# A nanobody against ferrous iron transport protein A

The target was ferrous iron transport protein A, with this sequence: MPLSMVEEGEPKTIVKVGGKEEVRKFLENLGFVDGTVVTVVSSLGGNMILKVKDSRVALGRDMASKIQVA

The starting nanobody, numbered sequentially like the target rather than by an antibody scheme: QVQLVESGGGLVQAGGSLRLSCAASRSSSSVLLMGWYRQAPGKQRELVADIYSDGRTKYADSVKGRFTIARDNAKNTAYLQMNSLKPEDTAVYYCNAFLGGEVSRELWGQGTQVTVSS

A model of the two together, with the target as the first chain:
Amino acid sequence: MPLSMVEEGEPKTIVKVGGKEEVRKFLENLGFVDGTVVTVVSSLGGNMILKVKDSRVALGRDMASKIQVA
Amino acid sequence: QVQLVESGGGLVQAGGSLRLSCAASRSSSSVLLMGWYRQAPGKQRELVADIYSDGRTKYADSVKGRFTIARDNAKNTAYLQMNSLKPEDTAVYYCNAFLGGEVSRELWGQGTQVTVSS
Repeated sequence: MPLSMVEEGEPKTIVKVGGKEEVRKFLENLGFVDGTVVTVVSSLGGNMILKVKDSRVALGRDMASKIQVA
Repeated sequence: QVQLVESGGGLVQAGGSLRLSCAASRSSSSVLLMGWYRQAPGKQRELVADIYSDGRTKYADSVKGRFTIARDNAKNTAYLQMNSLKPEDTAVYYCNAFLGGEVSRELWGQGTQVTVSS
């Protein structure tokens, strides 16, 4: 399930981070790695605010769609 | 480079009021989320209030009914009106914000001391 489709408040586990290597490494440095729990704090039109590893990160929905969760 | 400029703290007696301001300087993008956290000595930083670009607000239970957060999107500025202050509200108050764009991390202000005496 793409992270871009997850409802606010539902914790999900990252199963795959897609995209080009540069994008994957950038997302990994922010804490988006396989097995990590992520929660959607808010969805604001074209952006999502996410809690991951005790941090909050804002991603565009296109970027969030590259992150698969279960 | 965007910076958060905070003002409005100080010393006030219990039952009094203060208004905090936080401006996101030099941002050409809309700010997605602005808010305040606070940290008392020896405690973890806790959420006080958030305000989203669509106007939604979130408050800590301990401040509901007493604090009001608002924003002026034209100035990229948020305001926290703090009424009916109690000694337990004593803390350093940190503004935080998320900018627009494809990826954004939290930005933090320098902190503003609020002290409420009995």

All structures and binding outcomes described here were predicted by computer, and none was measured.

## CDR2 and the base of CDR3

The first mutant carried S53->Y in the binder's CDR2. The starting nanobody could not be placed reliably on the target, so the serine had no known partners. The replacement was predicted to be damaging and was dropped. Placement remained uncertain with tyrosine, leaving no contacts to explain the loss.

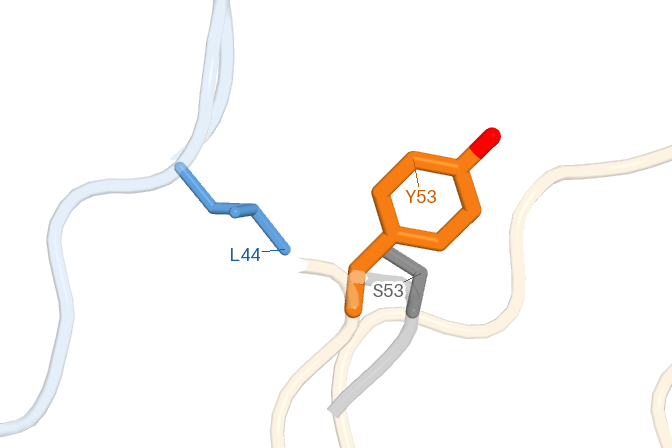
S53->Y near target L44, with the old side chain in gray, the new one in orange and the target in blue. Dashes in these pictures mark polar contacts in a single prediction; the text counts only contacts that most of the models share.

N96->Q lengthened an amide side chain at the base of the binder's CDR3, where contacts were likewise undefined. It was predicted to be tolerated but brought no gain, and the parent sequence kept asparagine. The extra methylene group did not settle the binding geometry.

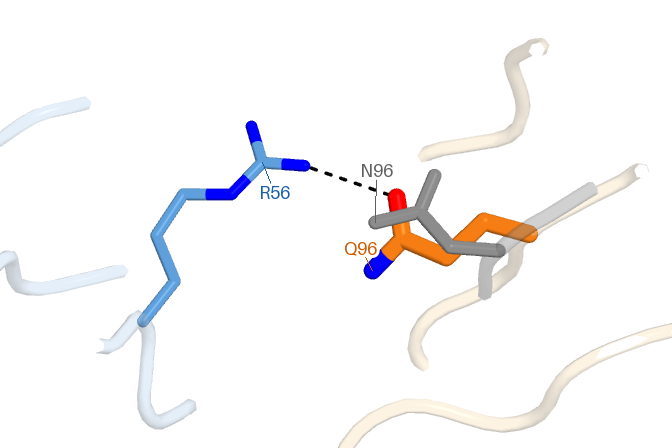
The binder's N96->Q replacement beside target R56.

In the binder's CDR2, R56->Y exchanged a flexible, positively charged residue, with no partner yet assigned, for an aromatic one. Predicted affinity was lower, so arginine stayed. Charge or reach may have mattered, but neither complex was defined well enough to tell.

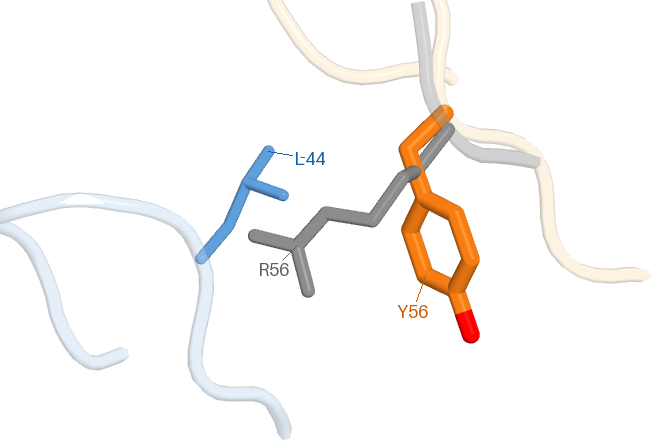
Binder R56->Y near target L44, with the earlier binder superimposed on the mutant's pose.

D50->S removed a negative charge at the start of CDR2, again from a binder residue whose contacts were unknown. This was predicted to be damaging, and aspartate was retained. The mutant had no dependable orientation from which to read a cause.

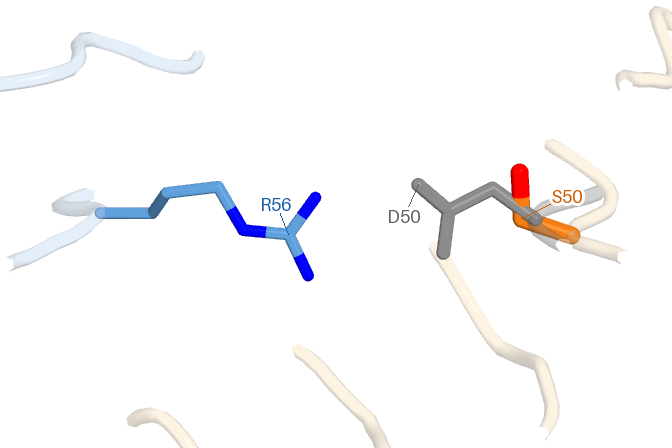
Binder position 50 in D50->S, shown with target R56.

S53->G stripped the side chain from the binder's serine 53, still without an identified partner. Predicted affinity fell, and the parent sequence was unchanged. No clear complex emerged. Since both tyrosine and glycine fared worse, a small polar residue may have suited the shape of this turn.

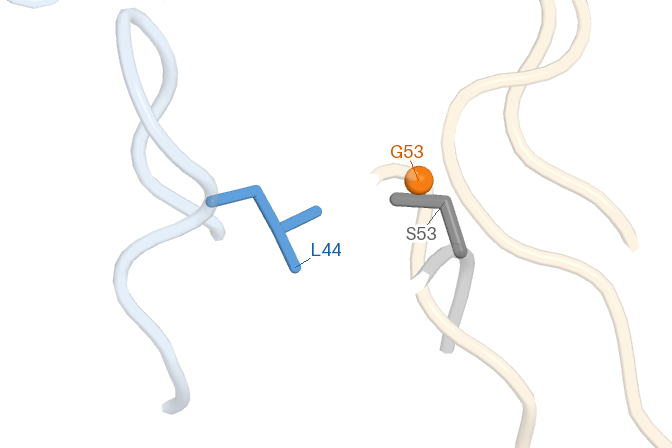
S53->G in the binder's CDR2, alongside target L44.

In CDR3, F98->I substituted a branched aliphatic side chain for a binder phenylalanine with no established contacts. The replacement was predicted to be advantageous and entered the parent sequence. The nanobody now took up a defined position, with I98 resting against R56 and A58 on a target strand. Isoleucine probably fitted the surface formed by the alanine methyl group and the arginine's hydrocarbon stem better than the broader ring had.

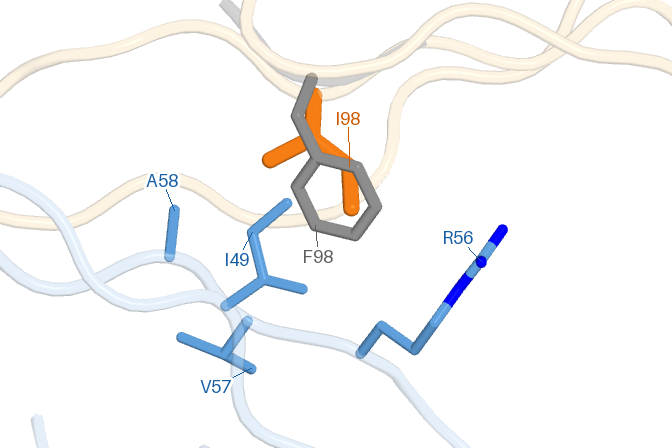
F98->I among target residues I49, R56, V57 and A58.

## The face of the target's sheet

S53->D + I98->R introduced charges into both CDR2 and CDR3. Binder S53 had only grazed target L44, while I98 had lain against target R56 and A58. Predicted affinity was much lower, and neither replacement was kept. The defined binding mode disappeared. An arginine next to target R56 could have brought repulsion in place of nonpolar packing, although its effect could not be separated from that of the aspartate.

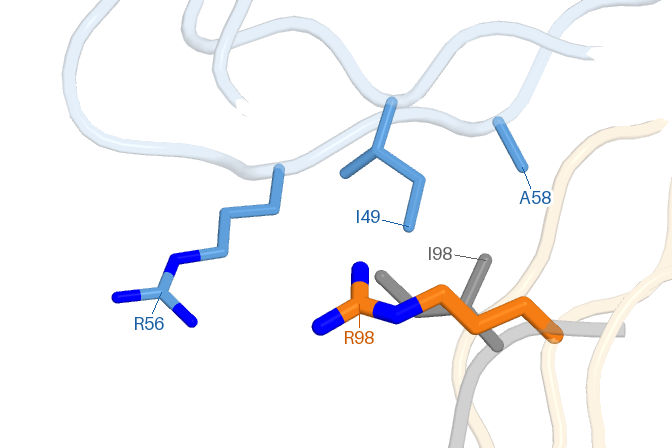
The I98->R replacement of the double mutant, with target I49, R56 and A58.

Y52->N put a short amide in CDR2 where the binder's tyrosine had covered target V41, S42 and I49. It was predicted to be severely damaging and was discarded. The mutant could no longer be positioned with confidence. Asparagine was probably too small and too polar to cover this largely nonpolar patch.

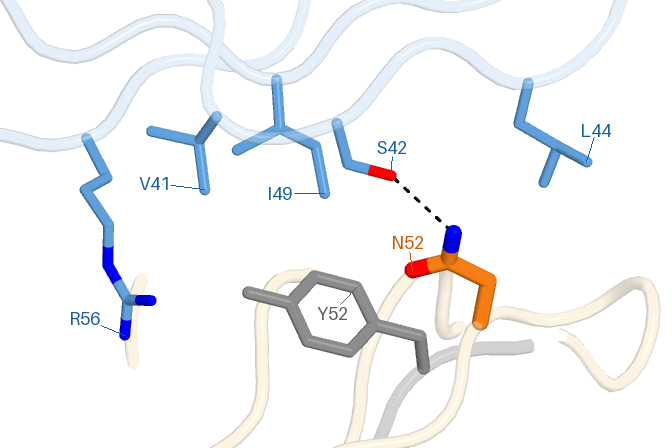
Y52->N facing target V41, S42, L44, I49 and R56.

S104->I altered a CDR3 residue whose backbone had been hydrogen-bonded to the backbone of target A58. The mutant had lower predicted affinity, so serine remained. No reliable complex was obtained. A main-chain bond does not call for a particular side chain, and the old contact therefore did not explain the result.

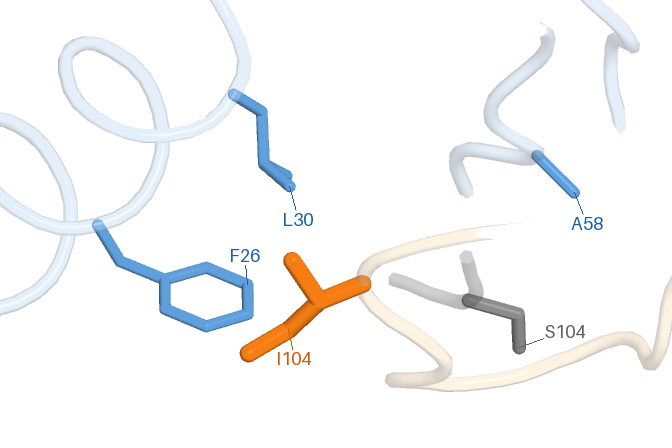
S104->I near target F26, L30 and A58, with the mutant superimposed on the parent's pose.

In CDR1, L33->F enlarged a binder leucine that had leaned on target I49. The replacement was predicted to be damaging and was not carried forward. The nanobody's orientation became uncertain. As both side chains are hydrophobic, the likelier difficulty was shape, with a rigid ring fitting poorly in the space that leucine had occupied.

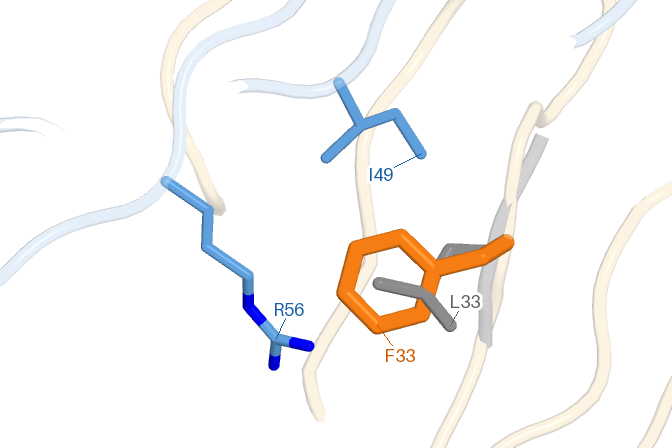
L33->F in CDR1, drawn with target I49 and R56.

L33->Y + D50->L changed the same neighbor of target I49, together with the binder aspartate that had formed a salt bridge with target R56. Predicted affinity dropped steeply, and the parent sequence stood. The mutant had no trustworthy placement. Leucine cannot compensate an arginine's charge, and tyrosine may have crowded position 33 as phenylalanine seemed to, so either or both could have contributed.

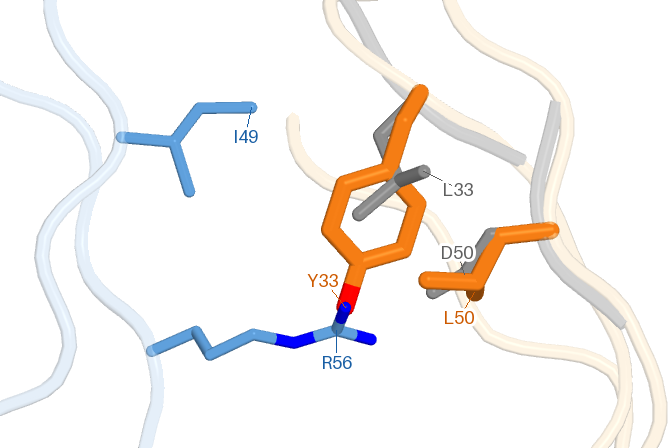
L33->Y + D50->L beside target I49 and R56, with the mutant overlaid on the parent's pose.

Y52->L + R105->K paired a replacement in CDR2 with one in CDR3. Binder Y52 had contacted target V41, S42 and I49, and R105 had rested on L30 of a target helix. The combination was predicted to be advantageous, and both replacements joined the parent sequence.

L52 sat against target S42 and L44, while K105 made only glancing contact with target L30, S55 and R56. Hydrogen bonds shifted around them. Binder R56 moved from target S42 to the backbone of target S43, and the target's own R56 bonded to binder N96 instead of Y37. Binder E106 also gained contact with target S55. Leucine plausibly preserved the nonpolar cover that asparagine could not provide while letting the loops resettle, but neither replacement was tested alone.

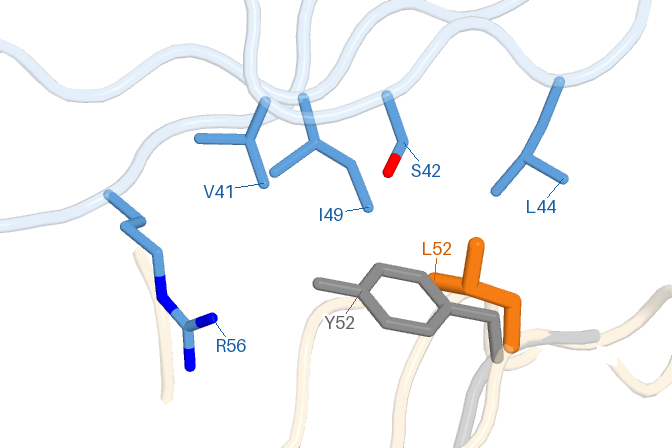
The Y52->L replacement of the pair, with target V41, S42, L44, I49 and R56.

## CDR3 along the target's strand

L99->P placed a proline in CDR3, where the binder's leucine had just brushed target A58. Predicted affinity was higher, and the proline was adopted. Its contact with A58 was equally light, and binder Y37 ceased to lie against target R56, so the contacts did not account for the gain. Proline restricts backbone rotation and may have held the loop nearer its bound shape.

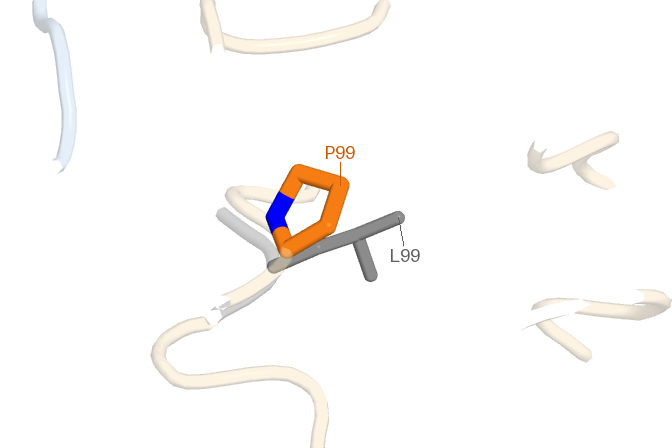
L99->P in CDR3, with no target residue near enough to be drawn.

I98->W + G101->Q added bulk at two CDR3 positions. Binder I98 had by then nestled among target I49, R56 and A58, and the backbone of G101 had formed a hydrogen bond with target N47. The pair was predicted to be strongly damaging and was rejected. A defined complex was lost. Tryptophan may have been too large, in keeping with the earlier preference for isoleucine over phenylalanine, or the loop may have needed backbone angles that glycine adopts most easily.

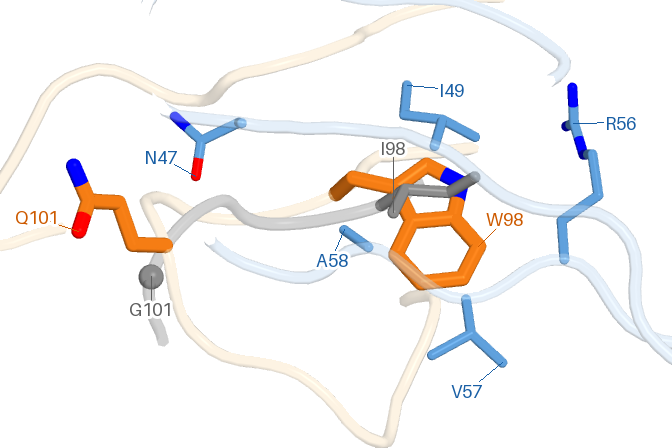
I98->W + G101->Q with target N47, I49, R56, V57 and A58.

S104->Y returned to the binder serine that had paired, main chain to main chain, with target A58. Tyrosine was predicted to be advantageous and became part of the parent sequence. The backbone bond persisted, and neighboring binder V103 gained contact with target M63. The benefit may thus have been indirect, through a better-seated CDR3. Size alone could not explain it, given the result with isoleucine, whose branching close to the backbone perhaps disturbed a geometry that serine and tyrosine both allowed.

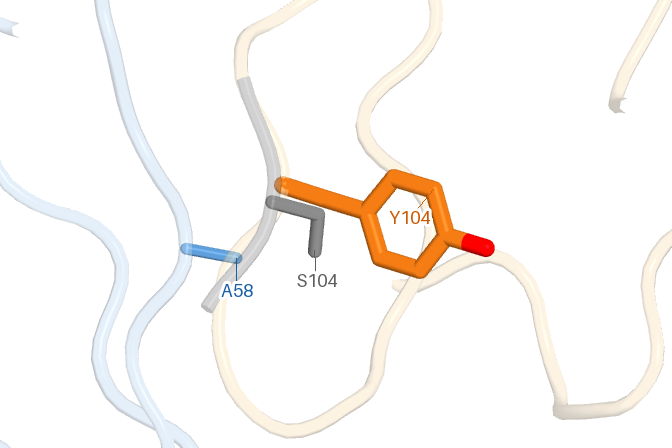
S104->Y opposite target A58.

## CDR1 and the flanks of the interface

S28->T added a methyl group to a CDR1 serine that had made no persistent contact with the target. Predicted affinity was essentially unchanged, and serine was kept. Threonine found no lasting partner either, presumably because this part of the loop lay outside the contact surface.

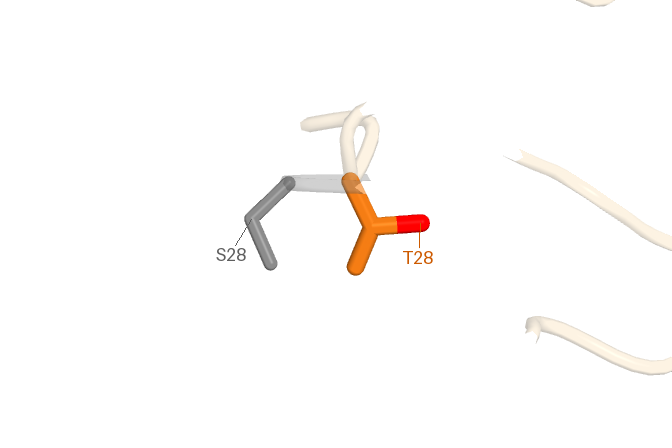
S28->T in CDR1, with no target residue within drawing range.

Further along CDR1, V31->I enlarged a binder valine that also lacked a stable target contact. The replacement was predicted to be tolerated, without earning a place in the parent sequence. Isoleucine did not engage the target, so its extra hydrophobic surface apparently went unused.

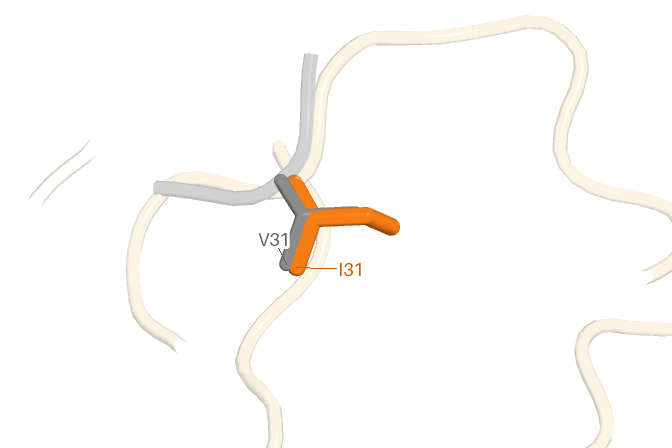
V31->I in CDR1, where no target residue is close enough to appear.

D54->I made a hydrophobic residue of a CDR2 aspartate that had lain against target L44. The mutant was predicted to bind about as well as the parent sequence, which was retained. Isoleucine kept the L44 contact. Binder Y37 regained its hydrogen bond to target R56, while binder R56 lost its bond to the target S43 backbone, and these shifts may have offset each other.

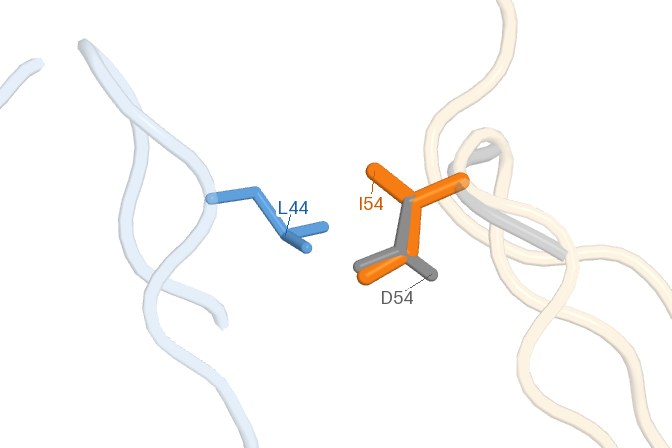
The binder's D54->I replacement next to target L44.

R56->S + V103->Y altered both CDR2 and CDR3. Binder R56 had formed a salt bridge with target E8 and a hydrogen bond to the target S43 backbone, and V103 had fitted against target F26, L59 and M63. Predicted affinity was far lower, and the pair was not kept.

S56 had no stable target contact. Y103 still met F26 and M63 but no longer L59, and the backbone bond between binder G101 and target G60 was lost. Serine was probably too short to reach the arginine's partners, while tyrosine may have lifted CDR3 away from the strand. Their separate contributions remained unknown.

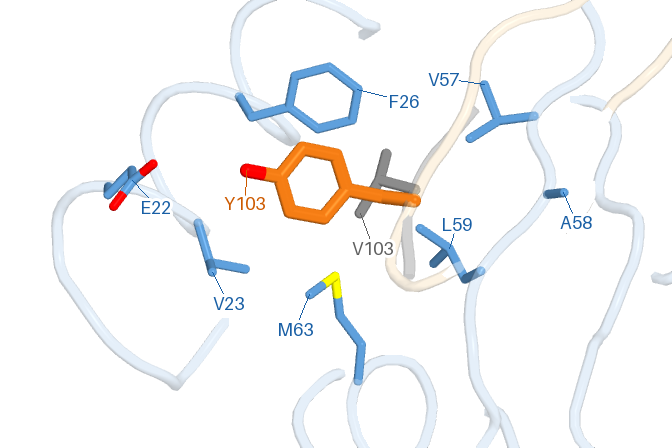
The V103->Y replacement amid target E22, V23, F26, V57, A58, L59 and M63.

## What the target's surface favored

The best design combined Y52->L + F98->I + L99->P + S104->Y + R105->K. Its predicted affinity was far higher than that of the starting nanobody, and its interface was modelled with moderate confidence.

Its sequence was: QVQLVESGGGLVQAGGSLRLSCAASRSSSSVLLMGWYRQAPGKQRELVADILSDGRTKYADSVKGRFTIARDNAKNTAYLQMNSLKPEDTAVYYCNAIPGGEVYKELWGQGTQVTVSS

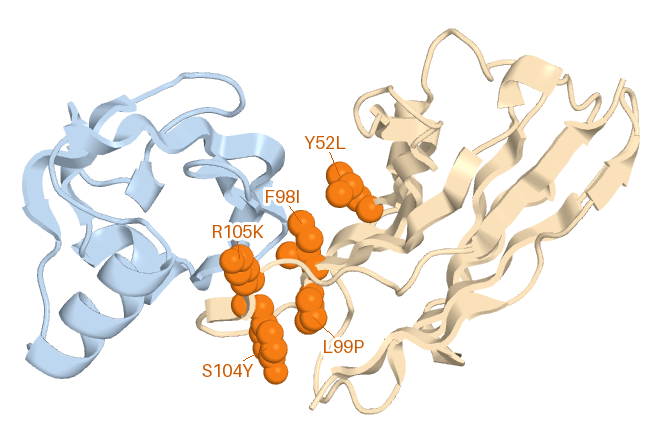
The whole final complex, with the target in pale blue, the binder in pale orange and the side chains that differ from the start as orange spheres.

The predictions favored a CDR3 running alongside the target's strand, with backbone hydrogen bonds from binder G101 and E102 to target G60, from Y104 to target A58, and from E106 to target R56. Proline at binder position 99 and tyrosine at 104 each helped, probably through loop conformation.

Around this pairing, the favored side chains were aliphatic and of moderate size. Binder I98 lay against target I49, R56 and A58, and V103 against target F26, L59 and M63, while binder L32, L33 and L52 covered the surface around target L44 and I49. Charged target residues had complementary partners. Target R56 formed a salt bridge with binder E106 and a hydrogen bond with N96, and target E8 paired with binder R56.

The predictions argued against aromatic residues at binder positions 33 and 98, a short polar residue at 52, tyrosine or glycine at 53, isoleucine at 104, and the removal of binder D50 or R56. Arginine at 98 and added bulk at 101 or 103 were also suspect, though seen only in double mutants. Overall, they favored a binder that kept its backbone pairing and charge partners intact and met the target's nonpolar patches with compact side chains.